# Substitutions in a minibinder against the arginine repressor

The starting design was a 90-residue helical minibinder that rested its first and fifth helices against the arginine repressor.

Target sequence: MKNARHRAILQTIASRPVHSQEELMQHLAEQGFDVTQATVSRDIKELGLLKVALKKNGNGAASFKYVEPGASREYPSRLHRVVAEFVEQINGSVNLIVLRTPPGSAMMLASAIDQSTWPEVIGTIGGDDTVVVILSDPEKLPIVMQRFQDMKDAGL

Starting binder: DRLYRAASSLYNFFNRAGRSRALREFLVRLRDGDSYDDIRRALRRRRRRARSRRRRGAYRAFLRFLELLRRAGGSRRADRIFDILYDFFN

On binder helix 1, Tyr4 lay against the target's Glu85, Phe86 and Pro102, while Arg5, Ser8 and Tyr11 followed the target from Pro103 to Ser111. On helix 5, Ile84 and Phe88 covered a largely nonpolar surface including the target's Val82, Phe86, Met108 and Ala112. Binder Arg80 formed a salt bridge with target Glu85, and binder Asp87 paired with target Arg78 and Arg81.

All structures and outcomes here were computed, so the rankings express predicted interface quality, untested by experiment.

## Tyrosine 4 to leucine

The candidate changing tyrosine 4 to leucine ranked better and became the running best. Leucine kept the packing against target Phe86 and Pro102 but gave up the hydrogen bond to Glu85, which gained a salt bridge with binder Arg77. A compact hydrophobic side chain apparently sufficed here, leaving the acid to a charged partner.

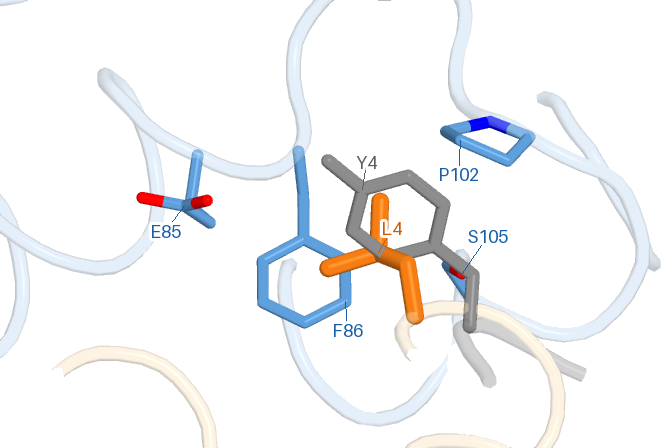
Tyrosine 4 to leucine near target Glu85, Phe86 and Pro102, with the old side chain gray, the new one orange and target residues blue. The close-ups each come from a single predicted structure, whose polar contacts are dashed; only those that persist from model to model count as bonds in the text.

## Glycine 74 to aspartate

Changing glycine 74 to aspartate left the ranking about the same. Neither residue made lasting contact with the target from this binder loop, and the substitution was dropped.

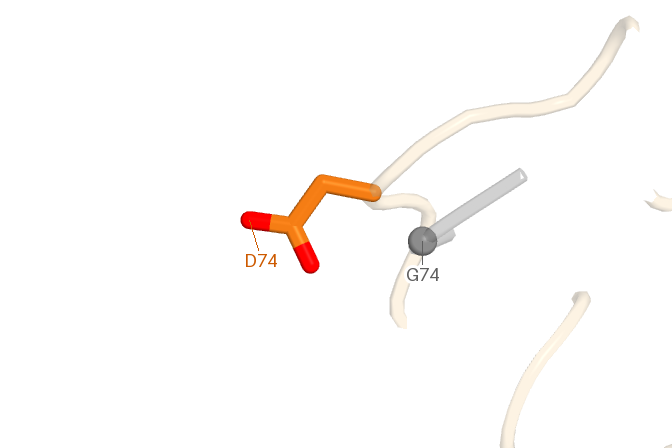
Glycine 74 to aspartate, with no target residue near enough to draw.

## Tyrosine 11 to phenylalanine

With tyrosine 11 changed to phenylalanine, the candidate ranked level with the running best. The ring still lay on target Met107 and Met108, so the lost hydrogen bond to Ser111 seemed dispensable. Tyrosine stayed.

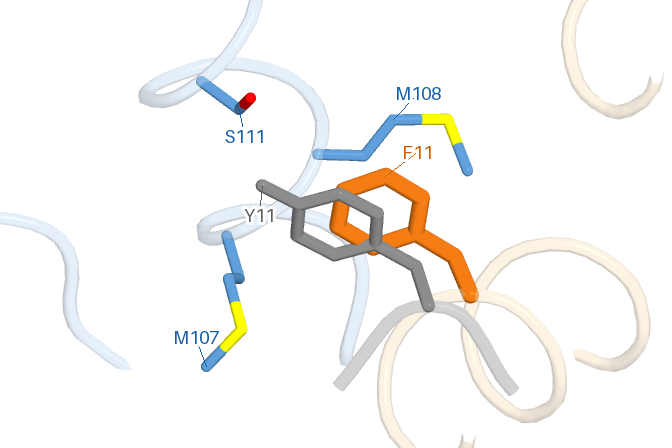
Tyrosine 11 to phenylalanine beside target Met107, Met108 and Ser111.

## Serine 8 to leucine and aspartate 87 to methionine

Combining serine 8 to leucine with aspartate 87 to methionine ranked far worse. Leucine traded a hydrogen bond to target Ser105 for packing across Gly104, Ser105 and Met108, while binder Leu4, Tyr11 and Asn12 each lost a contact. Methionine could not keep aspartate's salt bridges to target Arg78 and Arg81, although binder Asp83 picked up the latter. Crowding of helix 1, lost charge pairing or both could have been responsible.

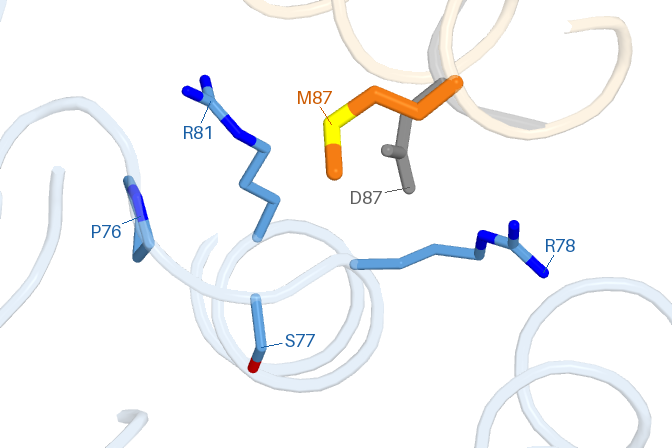
Aspartate 87 to methionine near target Arg78 and Arg81, with the old binder laid onto the new pose.

## Leucine 4 to alanine, arginine 80 to lysine and isoleucine 84 to valine

The candidate carrying leucine 4 to alanine, arginine 80 to lysine and isoleucine 84 to valine ranked worse. Alanine no longer reached target Pro102, and valine lost touch with Glu85. Lysine hydrogen-bonded to the target backbone at Gly155 and Leu156 instead of forming a salt bridge with Glu85. Shorter side chains plausibly loosened the fit, though their effects could not be separated.

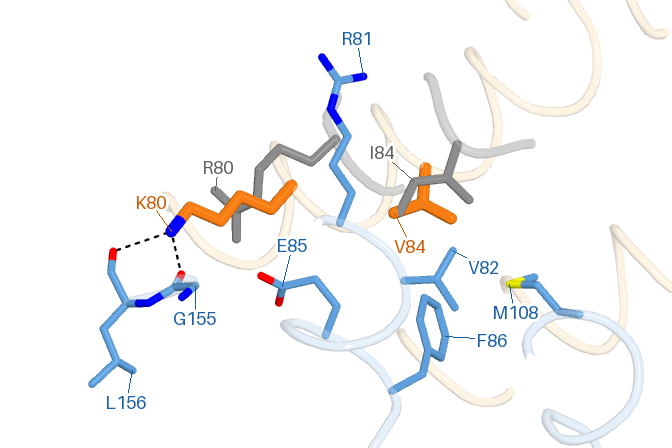
Isoleucine 84 to valine and arginine 80 to lysine near target Val82, Glu85, Phe86 and Leu156.

## Leucine 4 to tyrosine, serine 8 to phenylalanine and isoleucine 84 to tryptophan

Changing leucine 4 to tyrosine, serine 8 to phenylalanine and isoleucine 84 to tryptophan gave a far worse ranking. The binder could not be placed reliably, so its new contacts were unknown. The added rings may have overfilled the region around target Phe86 and Ser105.

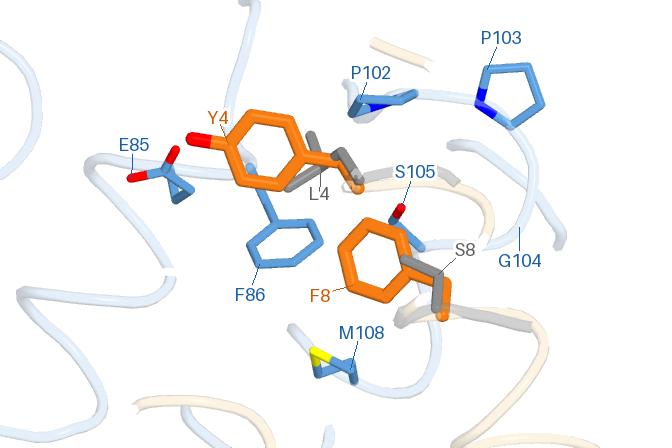
Serine 8 to phenylalanine and leucine 4 to tyrosine near target Phe86, Pro102 and Ser105, with the variant laid onto the earlier pose.

## Serine 9 to arginine

The substitution of serine 9 to arginine made no appreciable difference and was not kept. Neither side chain engaged the target consistently from this helix 1 position.

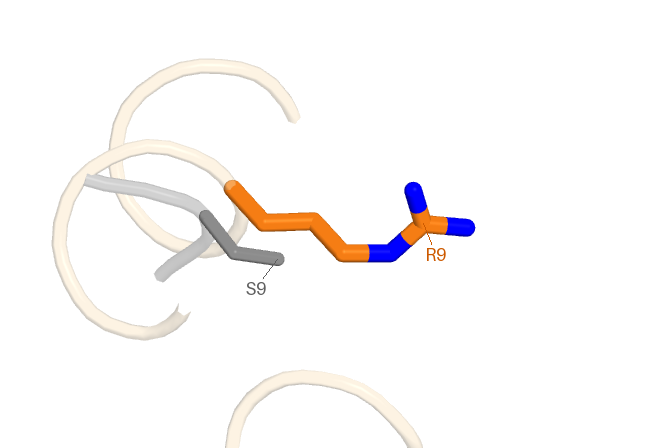
Serine 9 to arginine, with no target residue within drawing range.

## Arginine 80 to isoleucine, isoleucine 81 to glutamine and phenylalanine 88 to tryptophan

Together, arginine 80 to isoleucine, isoleucine 81 to glutamine and phenylalanine 88 to tryptophan ranked far worse. No dependable binding pose emerged. Removing the charge that paired with target Glu85, making its neighbour polar or enlarging the ring beside target Val82 and Ala112 might each have contributed.

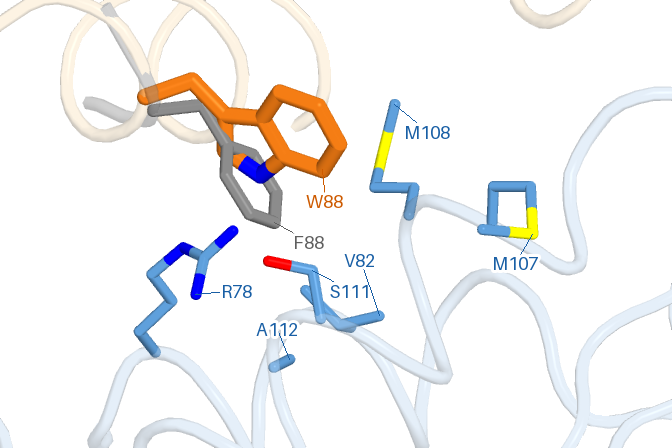
Phenylalanine 88 to tryptophan among target Arg78, Val82, Met108 and Ala112.

## Asparagine 15 to serine and arginine 31 to tyrosine

Pairing asparagine 15 to serine with arginine 31 to tyrosine produced a similar ranking, and neither was retained. Position 15 stayed clear of the target. On helix 2, tyrosine replaced a positive charge near target Lys51 with packing and a hydrogen bond to its backbone, and binder Asp32 formed a salt bridge with that lysine. These favorable-looking contacts brought no evident benefit.

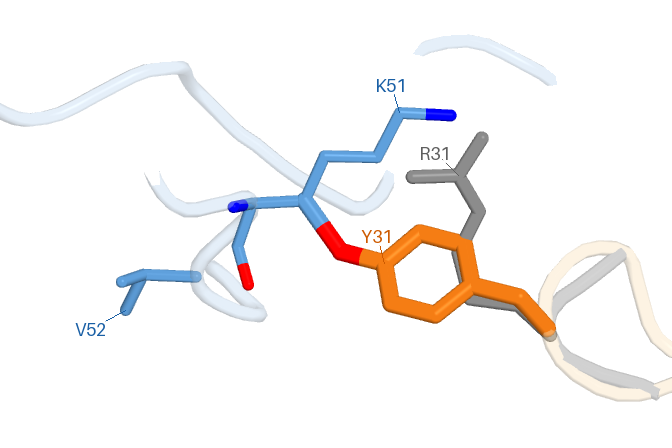
Arginine 31 to tyrosine beside target Lys51 and Val52, with the old binder laid onto the new pose.

## Serine 8 to alanine

Changing serine 8 to alanine ranked about the same, so serine remained. Alanine still touched target Ser105, suggesting that serine's hydrogen bond there added little.

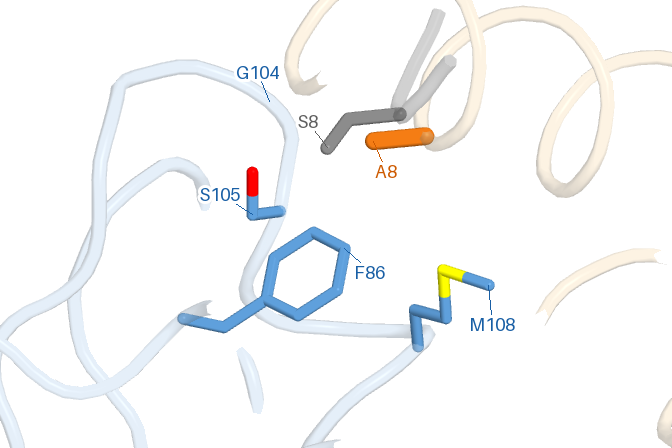
Serine 8 to alanine near target Gly104, Ser105 and Met108.

## Aspartate 83 to glutamate

The ranking held steady for aspartate 83 to glutamate, which was set aside. Aspartate had only grazed target Arg81, and the longer acid merely brushed Arg81 and Lys51 without forming a salt bridge.

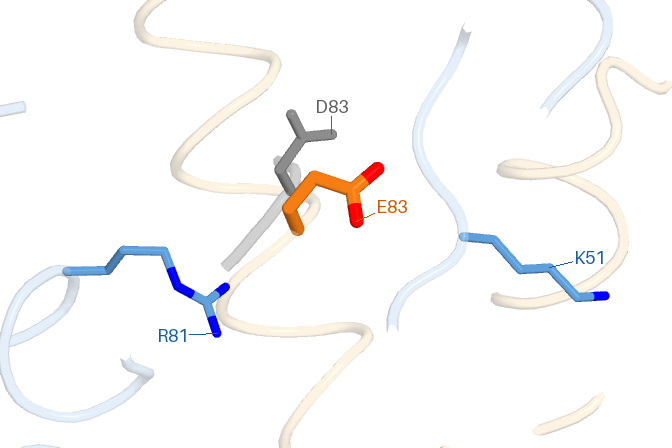
Aspartate 83 to glutamate near target Lys51 and Arg81.

## Serine 8 to glycine

The candidate with serine 8 to glycine ranked better and became the running best. The hydrogen bond to target Ser105 disappeared, leaving only light contact with Gly104, Ser105 and Met108. Glycine usually destabilizes helices, but here the absence of a side chain may have let helix 1 settle more comfortably against the target. That reading fitted the tie with alanine and the far worse candidates containing leucine or phenylalanine.

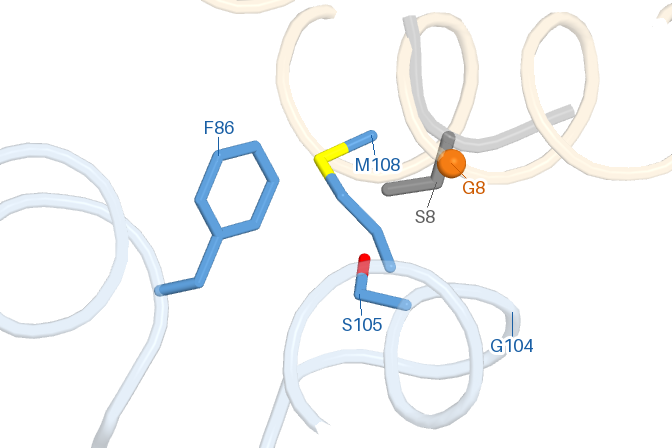
Serine 8 to glycine facing target Phe86, Gly104, Ser105 and Met108.

## Glycine 74 to aspartate with glycine at position 8

On the new running best, glycine 74 to aspartate again ranked about the same and was discarded. The loop position still had no lasting partner on the target.

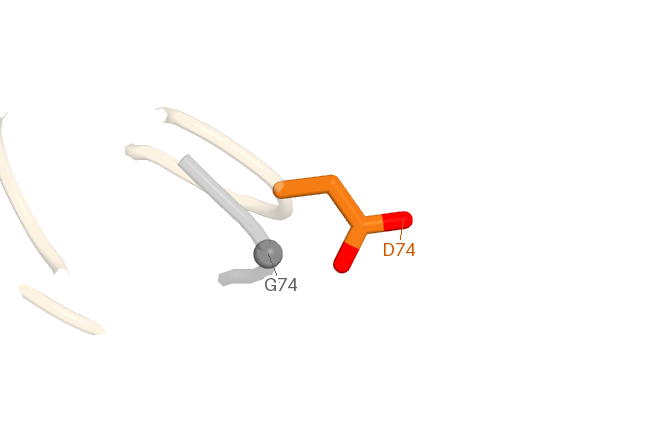
Glycine 74 to aspartate, with no target residue close enough to show.

## Arginine 77 to lysine

Changing arginine 77 to lysine scarcely moved the ranking, and arginine stayed. The salt bridge to target Glu85 faded to a glancing contact, perhaps tolerated because binder Arg80 also served that acid.

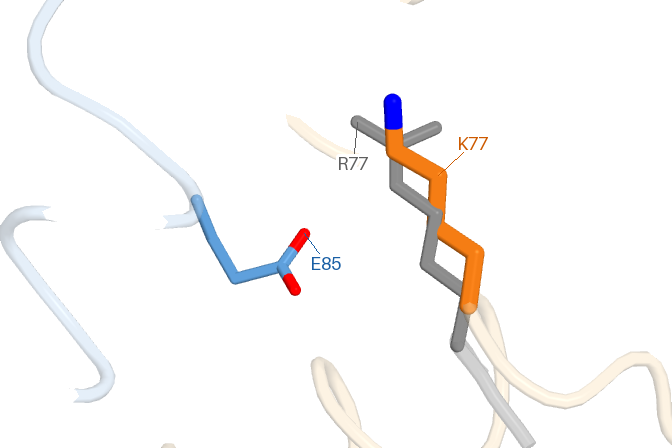
Arginine 77 to lysine beside target Glu85.

## Alanine 7 to methionine

The candidate with alanine 7 to methionine ranked worse. Methionine packed against target Phe86 and Met108, which alanine had only skimmed, but binder Asn12 lost its hydrogen bond to the backbone of target Gly104. The extra bulk may have nudged helix 1 out of position.

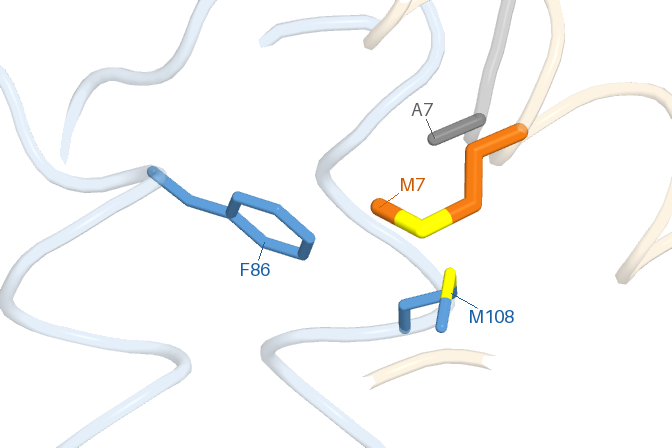
Alanine 7 to methionine against target Phe86 and Met108.

## Arginine 5 to glutamate, aspartate 83 to phenylalanine and phenylalanine 88 to methionine

Combining arginine 5 to glutamate, aspartate 83 to phenylalanine and phenylalanine 88 to methionine ranked better, and all were carried forward. Position 5 still lay on target Pro103, and Phe83 only brushed target Lys51 and Arg81. Met88 kept target Arg78, Met108 and Ala112 while exchanging Val82 for Ser111. Binder Tyr11 also gained packing on Ser111, and binder Ile84 on Phe86. Flexible methionine may have eased the fit, but no substitution was tested alone.

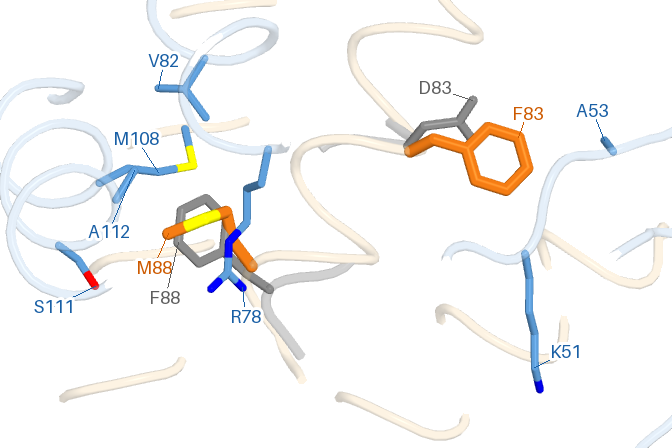
Phenylalanine 88 to methionine and aspartate 83 to phenylalanine near target Lys51, Arg78, Met108 and Ala112.

## Serine 9 to arginine and asparagine 15 to arginine

With serine 9 to arginine and asparagine 15 to arginine, the candidate ranked better and became the running best. Where serine had grazed target Gly104, Arg9 packed against it and formed a salt bridge with Asp128. Arg15 reached the target as asparagine had not, lying on Met107 and hydrogen-bonding to Ser111. Arg9 alone had been neutral in an earlier design, so the gain could have come from Arg15, the pair or the changed surroundings.

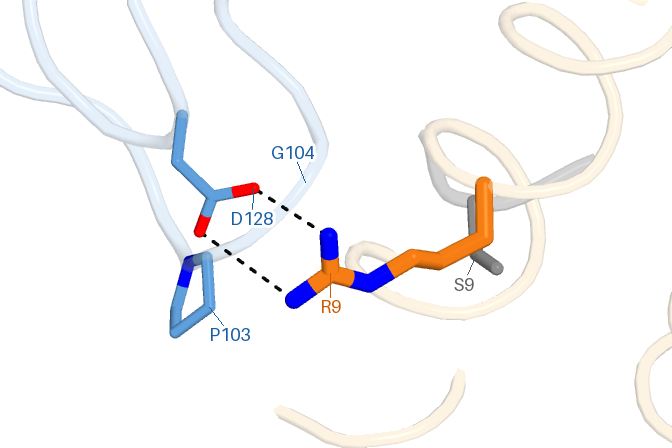
Serine 9 to arginine near target Pro103, Gly104 and Asp128.

## The final design

That candidate was the overall best, ranking far better than the start with a confidently predicted interface. It carried Leu4, Glu5, Gly8, Arg9, Arg15, Phe83 and Met88.

Final binder: DRLLEAAGRLYNFFRRAGRSRALREFLVRLRDGDSYDDIRRALRRRRRRARSRRRRGAYRAFLRFLELLRRAGGSRRADRIFFILYDMFN

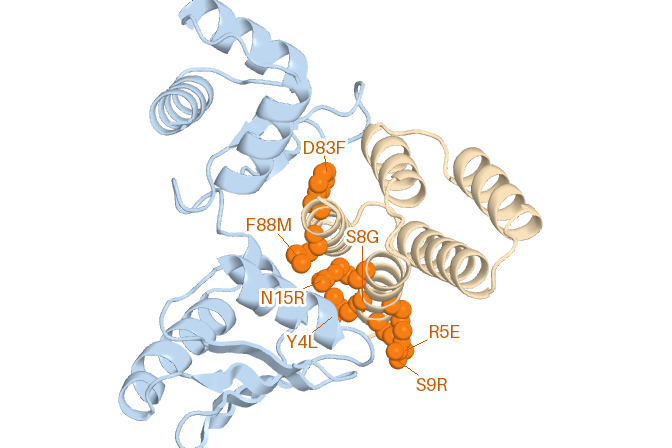
The final complex, with the target pale blue, the binder pale orange and side chains differing from the start as orange spheres.

## What the target wanted

On binder helix 1, the predictions favored leucine at position 4 against target Phe86 and Pro102, alanine at 7 and glycine at 8. An aromatic ring at 11 covered target Met107 and Met108, with its hydroxyl optional. Arginines at 9 and 15, favored as a pair, extended the interface to target Asp128 and Ser111.

On binder helix 5, the best-ranked design placed hydrophobic Ile84 against target Phe86 and Met88 against Met108 and Ala112. Charges complemented that core, with binder Arg80 facing target Glu85 and binder Asp87 facing target Arg81, although none of these positions was varied alone.

The predictions argued against bulk at binder positions 7 and 8. Less certainly, they disfavored tryptophan at 84 or 88, trimming the hydrophobic side chains at 4 and 84, and removing the charges at 80 or 87.